How can a binder grip a surface that mixes charge with small patches of hydrocarbon? This site on a heme-binding protein from a Gammaproteobacteria bacterium sets lysines, arginines and glutamate among polar amides, alanines and aromatic rings. A nanobody must cover the nonpolar parts while giving partners to the polar groups it takes from water. All structures and outcomes here are model predictions, not experimental measurements.

Target: MKYKTGYLALIAALHLLFPMQFSYAQSMRPTLDSDAAQTIIEACKQKALENDWKMAIAIYDDRATLMAFLRMDGVKTGNVRIALLKAEAAASYGRPTKLWAERAEKNPAYLGLPAFPGFGGGEAIFTSDGTLLGGVGVSGSSDSNDAACAQAGILAAELQFQTN

Starting nanobody: QVQLQESGGGLVQAGGSLRLSCAVSGITVSSADMYWYRQAPGKQRELVAIILVGGETLYADSAKGRFTISRDNTKNTVYLQMDNLKPEDTAVYYCNAYYDDTNYWGQGTQVTVSS

Folding the sequences together gives this model.
Amino acid sequence: MKYKTGYLALIAALHLLFPMQFSYAQSMRPTLDSDAAQTIIEACKQKALENDWKMAIAIYDDRATLMAFLRMDGVKTGNVRIALLKAEAAASYGRPTKLWAERAEKNPAYLGLPAFPGFGGGEAIFTSDGTLLGGVGVSGSSDSNDAACAQAGILAAELQFQTN
Amino acid sequence: QVQLQESGGGLVQAGGSLRLSCAVSGITVSSADMYWYRQAPGKQRELVAIILVGGETLYADSAKGRFTISRDNTKNTVYLQMDNLKPEDTAVYYCNAYYDDTNYWGQGTQVTVSS
């Protein structure tokens, strides 16, 4: 009786210390949801209003597909397309678009890459542990101001635009 | 070789002020987006303040109205002025530069705010 009770307790304790791991045929990952996309747009819009900027703001997911878009009143039509391109590029390459502008100065062939706009103002969106969720693209002011709007949006959603 | 060195941390009473400095070498401070981050024990690193190449500044909500990021191009240095400090501001503060697809980090400076 002592050996049977002790043996069962040891087996149970071993199962608690070494849980069974199951292998899945697919992987799980976080995705950007529409509430986060809306938070990003609203915060960038508020930053733009505070600075008298007129912005087009595009949010793409990690499959480079449009999730949300805002055209503020008074933004030029050309900035709409540019915002979409910046969001696509940031989501596709997981990098701020200013990097490509810097690289294209040395080698203009970079401008021929797919979704490679050569302008700052696109920002990648990450989880706190560095998983890519998508991209924000902003156009309507200087490249630095466009980037500031995008970054303000990502911060308000409690997400990151840099990885560690 | 890009290097970042923070200084100016220490122990301060709640309501007090500190100014952090980040001395930058290997790049011109005005050619990179410059960041202050902080990390409290057991928490993830969080953004505090940004100064972009174009001069635009951004702040986390916890820092707005109390902290000010600035840069001095002649000294190649970025500053974080921290006013009205609170115990929840206790953390290691890191300077960061993003330049040419690379994040450069300082070693950090401890800020401790006593109640």

Numbering runs sequentially along each chain, with no antibody scheme. Each step changes the nanobody and is compared with the reference, the best design so far.

## Step 1: positions 58 and 103

Q: L58 in CDR2 rests against target Q151, and N103 in CDR3 hydrogen-bonds to target Q162. What does L58->F/N103->G do?

A: The variant is inferior by the score, and the model cannot place it reliably. Added bulk or the lost amide could be responsible.

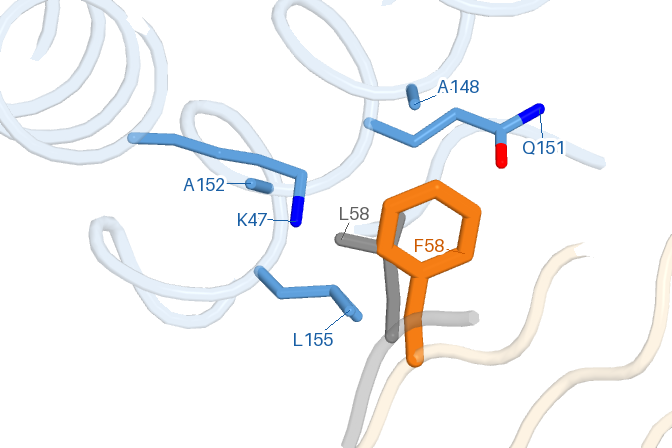
L58->F near target Q151 and A148, with the old side chain gray, the new one orange and target residues blue. In every panel, a dashed line is a polar contact in that particular model; only those that persist from model to model count as bonds in the text.

## Step 2: position 52

Q: L52 in CDR2 lies against target A147 and A148. How does L52->M fare?

A: It is superior by the score and becomes the reference. Methionine keeps both alanines and adds target Q151, probably through its longer, flexible reach. Elsewhere, binder Y35 gains a hydrogen bond to target Q151, and binder N103 one to the backbone of target T163.

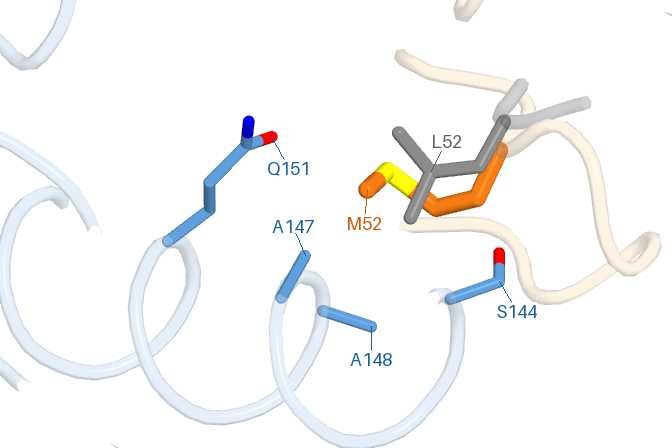
L52->M with target A147, A148 and Q151.

## Step 3: position 33

Q: D33 in CDR1, initially salt-bridged to target K98, now only grazes it and target Q151. What follows from D33->N?

A: The design is far superior by the score, and N33 is carried forward. It merely brushes target Q151, so contacts do not explain the gain. Perhaps a neutral amide is cheaper to shield from water than a poorly paired charge.

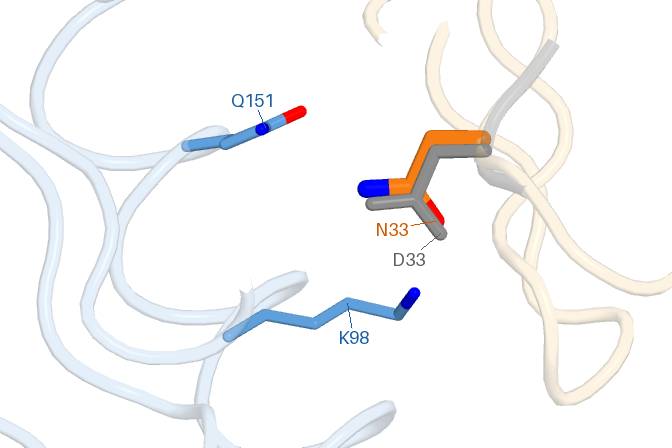
D33->N with target K98 and Q151.

## Step 4: position 50

Q: I50 in CDR2 leans on target F161. What about I50->T?

A: The two are about level by the score, so the reference stands. Threonine only skims target Q151, and binder L58 loses contact with target A148. Isoleucine's contact with the ring seems dispensable.

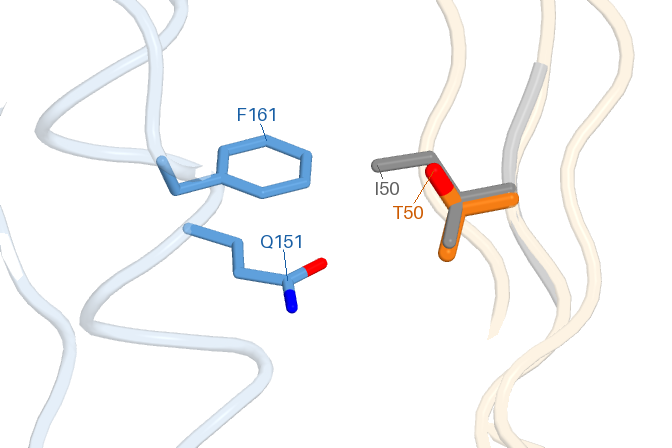
I50->T with target Q151 and F161.

## Step 5: positions 35 and 98

Q: Y35 in CDR1 hydrogen-bonds to target Q151 and lies against it, F161 and Q162. Y98 in CDR3 covers target P96. What comes of Y35->V/Y98->F?

A: By the score this is far inferior, with no dependable binding arrangement. Valine lacks tyrosine's reach and hydroxyl, a plausible cause, but the two changes cannot be separated.

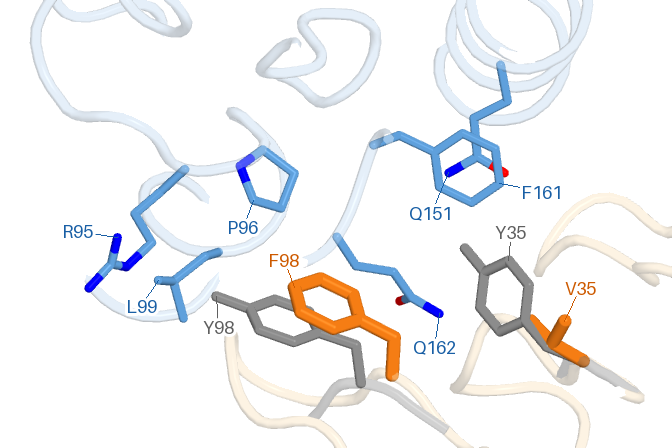
Y35->V/Y98->F laid onto the earlier pose, with target P96, Q151, F161 and Q162.

## Step 6: position 101

Q: D101 in CDR3 forms a salt bridge with target R95 and nestles against it and L99. Where does D101->G lead?

A: To a design far inferior by the score, whose placement is uncertain. Glycine likely leaves the arginine unpaired and may loosen the loop.

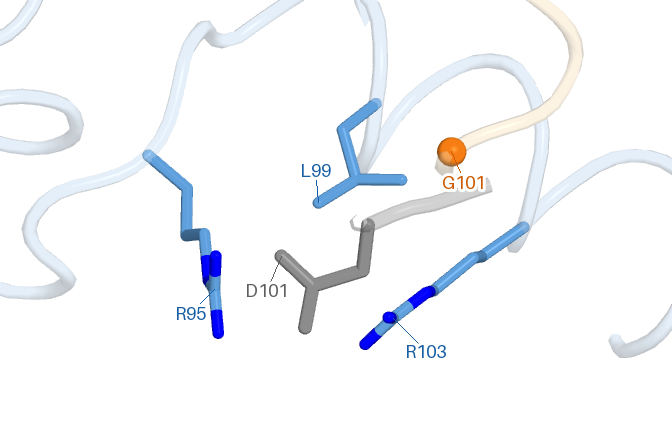
D101->G with target R95, L99 and R103.

## Step 7: positions 98 and 100

Q: Y98 sits on target P96, while D100 in CDR3 pairs with target R103. How does Y98->L/D100->P compare?

A: It is far inferior by the score, and no trustworthy complex emerges. An aromatic ring and a charge vanish as proline constrains the backbone, and any of these could matter.

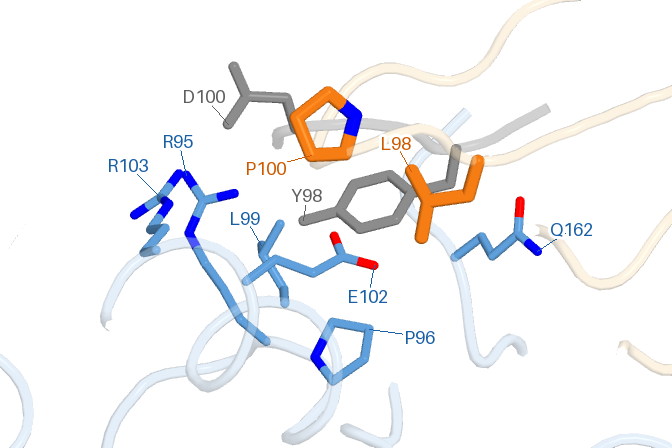
Y98->L/D100->P with target P96, E102 and R103.

## Step 8: positions 54 and 100

Q: The backbone of G54 in CDR2 hydrogen-bonds to target S144, and D100 has its salt bridge to target R103. What happens with G54->A/D100->G?

A: The pair is far inferior by the score, leaving the docking in doubt. Either the added methyl or the missing carboxylate may be the cause.

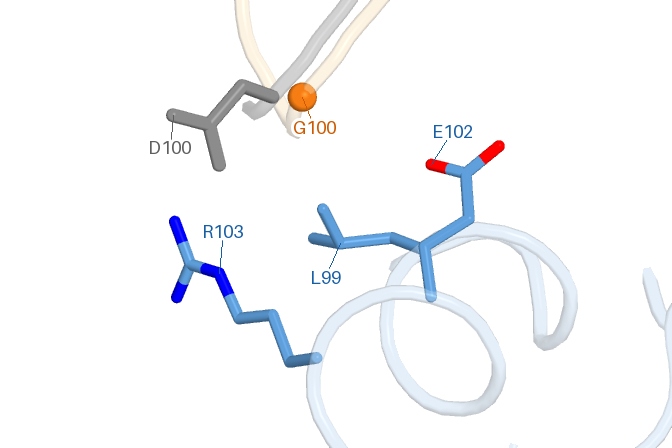
D100->G laid onto the earlier pose, with target L99, E102 and R103.

## Step 9: position 54

Q: What does G54->S do alone, at that backbone bond to target S144?

A: Serine is far inferior by the score, and the model settles on no convincing fit. Even a small side chain may be crowded here, or the turn may need backbone angles that favor glycine.

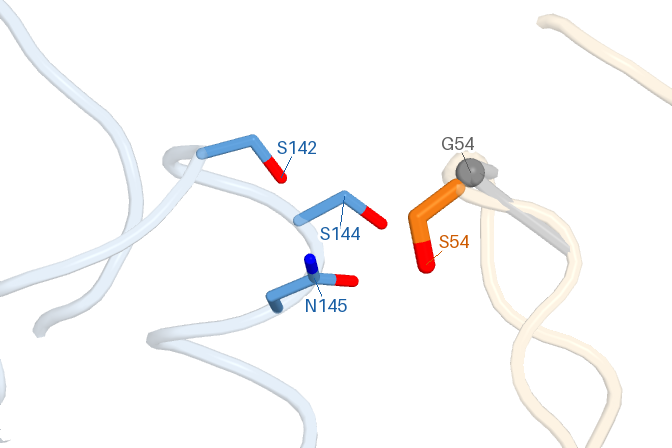
G54->S laid onto the earlier pose, with target S142, S144 and N145.

## Step 10: positions 54 and 57

Q: G54 and T57 in CDR2 make backbone hydrogen bonds to target S144 and K47, respectively. How does G54->I/T57->A turn out?

A: Far inferior by the score, with no reliable placement. The apparent need for glycine could account for this, so the effect of A57 remains unknown.

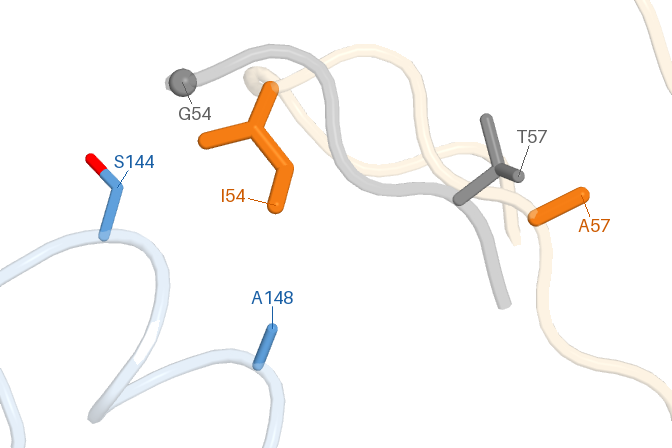
G54->I/T57->A with target S144 and A148.

## Step 11: positions 53 and 99

Q: V53 in CDR2 lightly touches target K98 and S144, and Y99 in CDR3 has no lasting target contact. What does V53->D/Y99->E bring?

A: A design superior by the score, and both changes enter the reference. D53 forms a salt bridge with target K98 and a hydrogen bond to S144, while E99 sits near the like charge of target E102. The aspartate looks the likelier contributor, though this step cannot establish that.

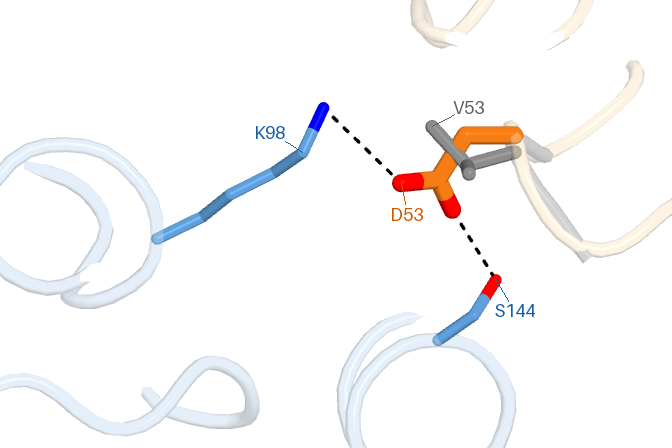
V53->D with target K98 and S144.

## Step 12: position 98

Q: Y98 still rests on target P96. What is the effect of Y98->Q?

A: Glutamine is inferior by the score. It leaves the proline and only brushes target Q162. A broad aromatic face probably suits proline's ring better than a flexible amide does.

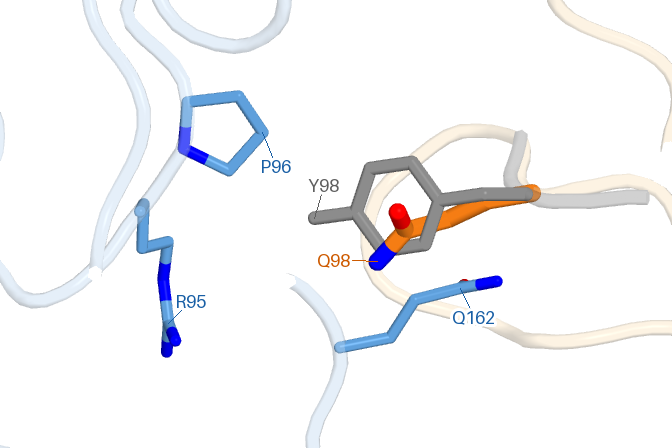
Y98->Q with target R95, P96 and Q162.

## Step 13: position 50

Q: I50 contacts target F161. How does I50->F compare?

A: By the score it is inferior. The ring meets target A148 and Q151, and binder L58 loses both, although binder D53 gains closer contact with target K98. Since threonine is tolerated, the trouble is probably bulk that displaces a neighbor.

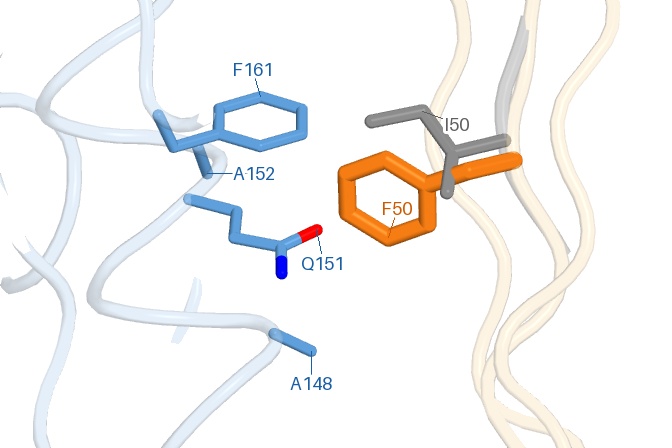
I50->F with target A148, Q151 and F161.

## Step 14: positions 35 and 103

Q: Y35 hydrogen-bonds to target Q151 and touches F161 and Q162, while N103 now just skims target Q162 and T163. What results from Y35->N/N103->Y?

A: The variant is far inferior by the score. Neither new residue holds a steady target contact. As in step 5, losing Y35 is a likely cause, but it is not isolated.

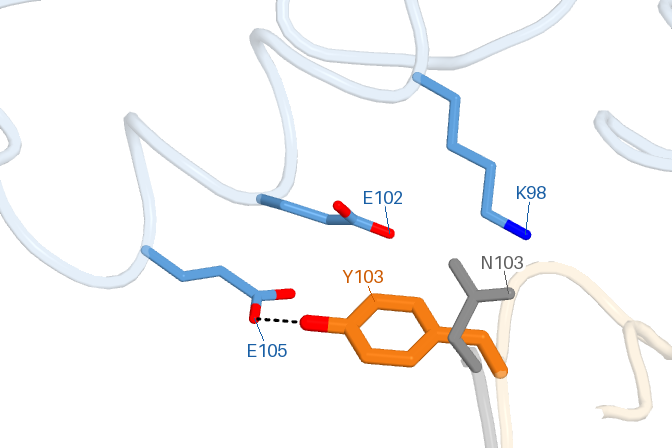
N103->Y with target K98, E102 and E105, the old binder laid onto the new pose.

## Step 15: position 52

Q: M52 spans target A147, A148 and Q151. What does M52->P do?

A: Proline is far inferior by the score, and the complex cannot be modelled with confidence. It lacks the reach of leucine or methionine and may distort CDR2.

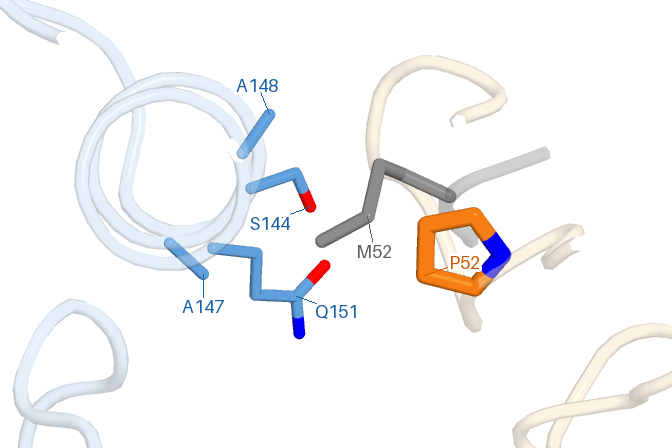
M52->P with target A147, A148 and Q151.

## Step 16: position 53

Q: D53 pairs with target K98 and hydrogen-bonds to S144. What happens with D53->V, keeping E99?

A: Valine is inferior by the score and makes only glancing contact with both partners. This isolates the aspartate's benefit, probably from those polar bonds, without showing that E99 helps.

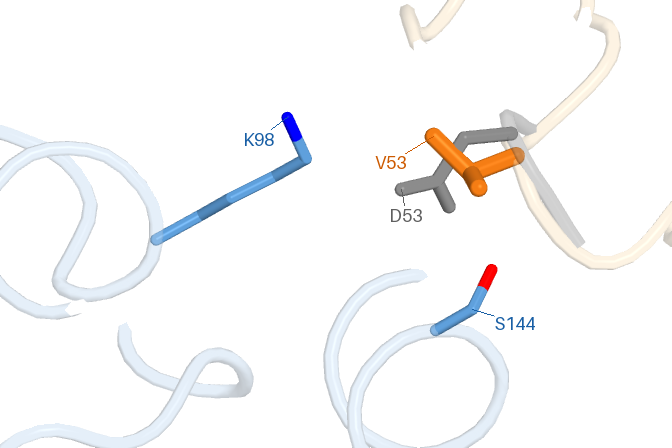
D53->V with target K98 and S144.

## What this target wants

The best design comes from step 11 and carries D33->N/L52->M/V53->D/Y99->E. It is far superior to the start by the score, with a confidently predicted interface.

Final nanobody: QVQLQESGGGLVQAGGSLRLSCAVSGITVSSANMYWYRQAPGKQRELVAIIMDGGETLYADSAKGRFTISRDNTKNTVYLQMDNLKPEDTAVYYCNAYEDDTNYWGQGTQVTVSS

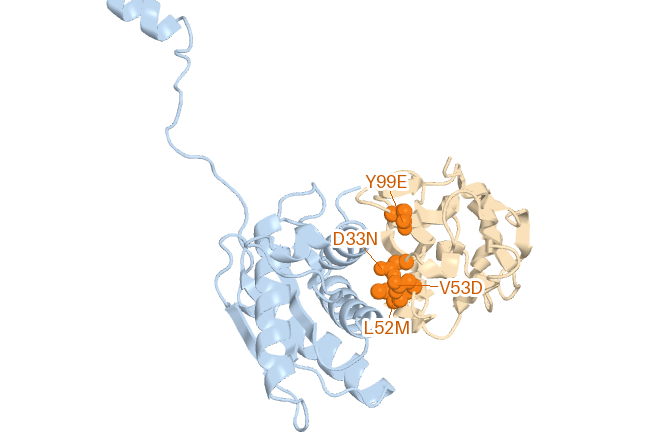
The final complex, target pale blue and binder pale orange, with side chains that differ from the start as orange spheres.

The predictions favor carboxylates facing the target's positive charges: binder D53 at target K98 and D101 at R95. Binder D100 pairs with target R103 but is never changed alone, and the salt bridge from binder E56 to target K47 is untested. Acid does not suit every position, since neutral asparagine is preferred at binder position 33.

They also favor flexible M52 over target A147, A148 and Q151, aromatic Y98 on target P96, and G54 beside target S144. On the evidence of paired changes only, keep binder Y35 against target Q151, F161 and Q162, and binder L58 along the helix bearing Q151.

In the binder, the predictions argue against side chains at 54, proline at 52, a bulky ring at 50, and removing the acids at 53 or 101.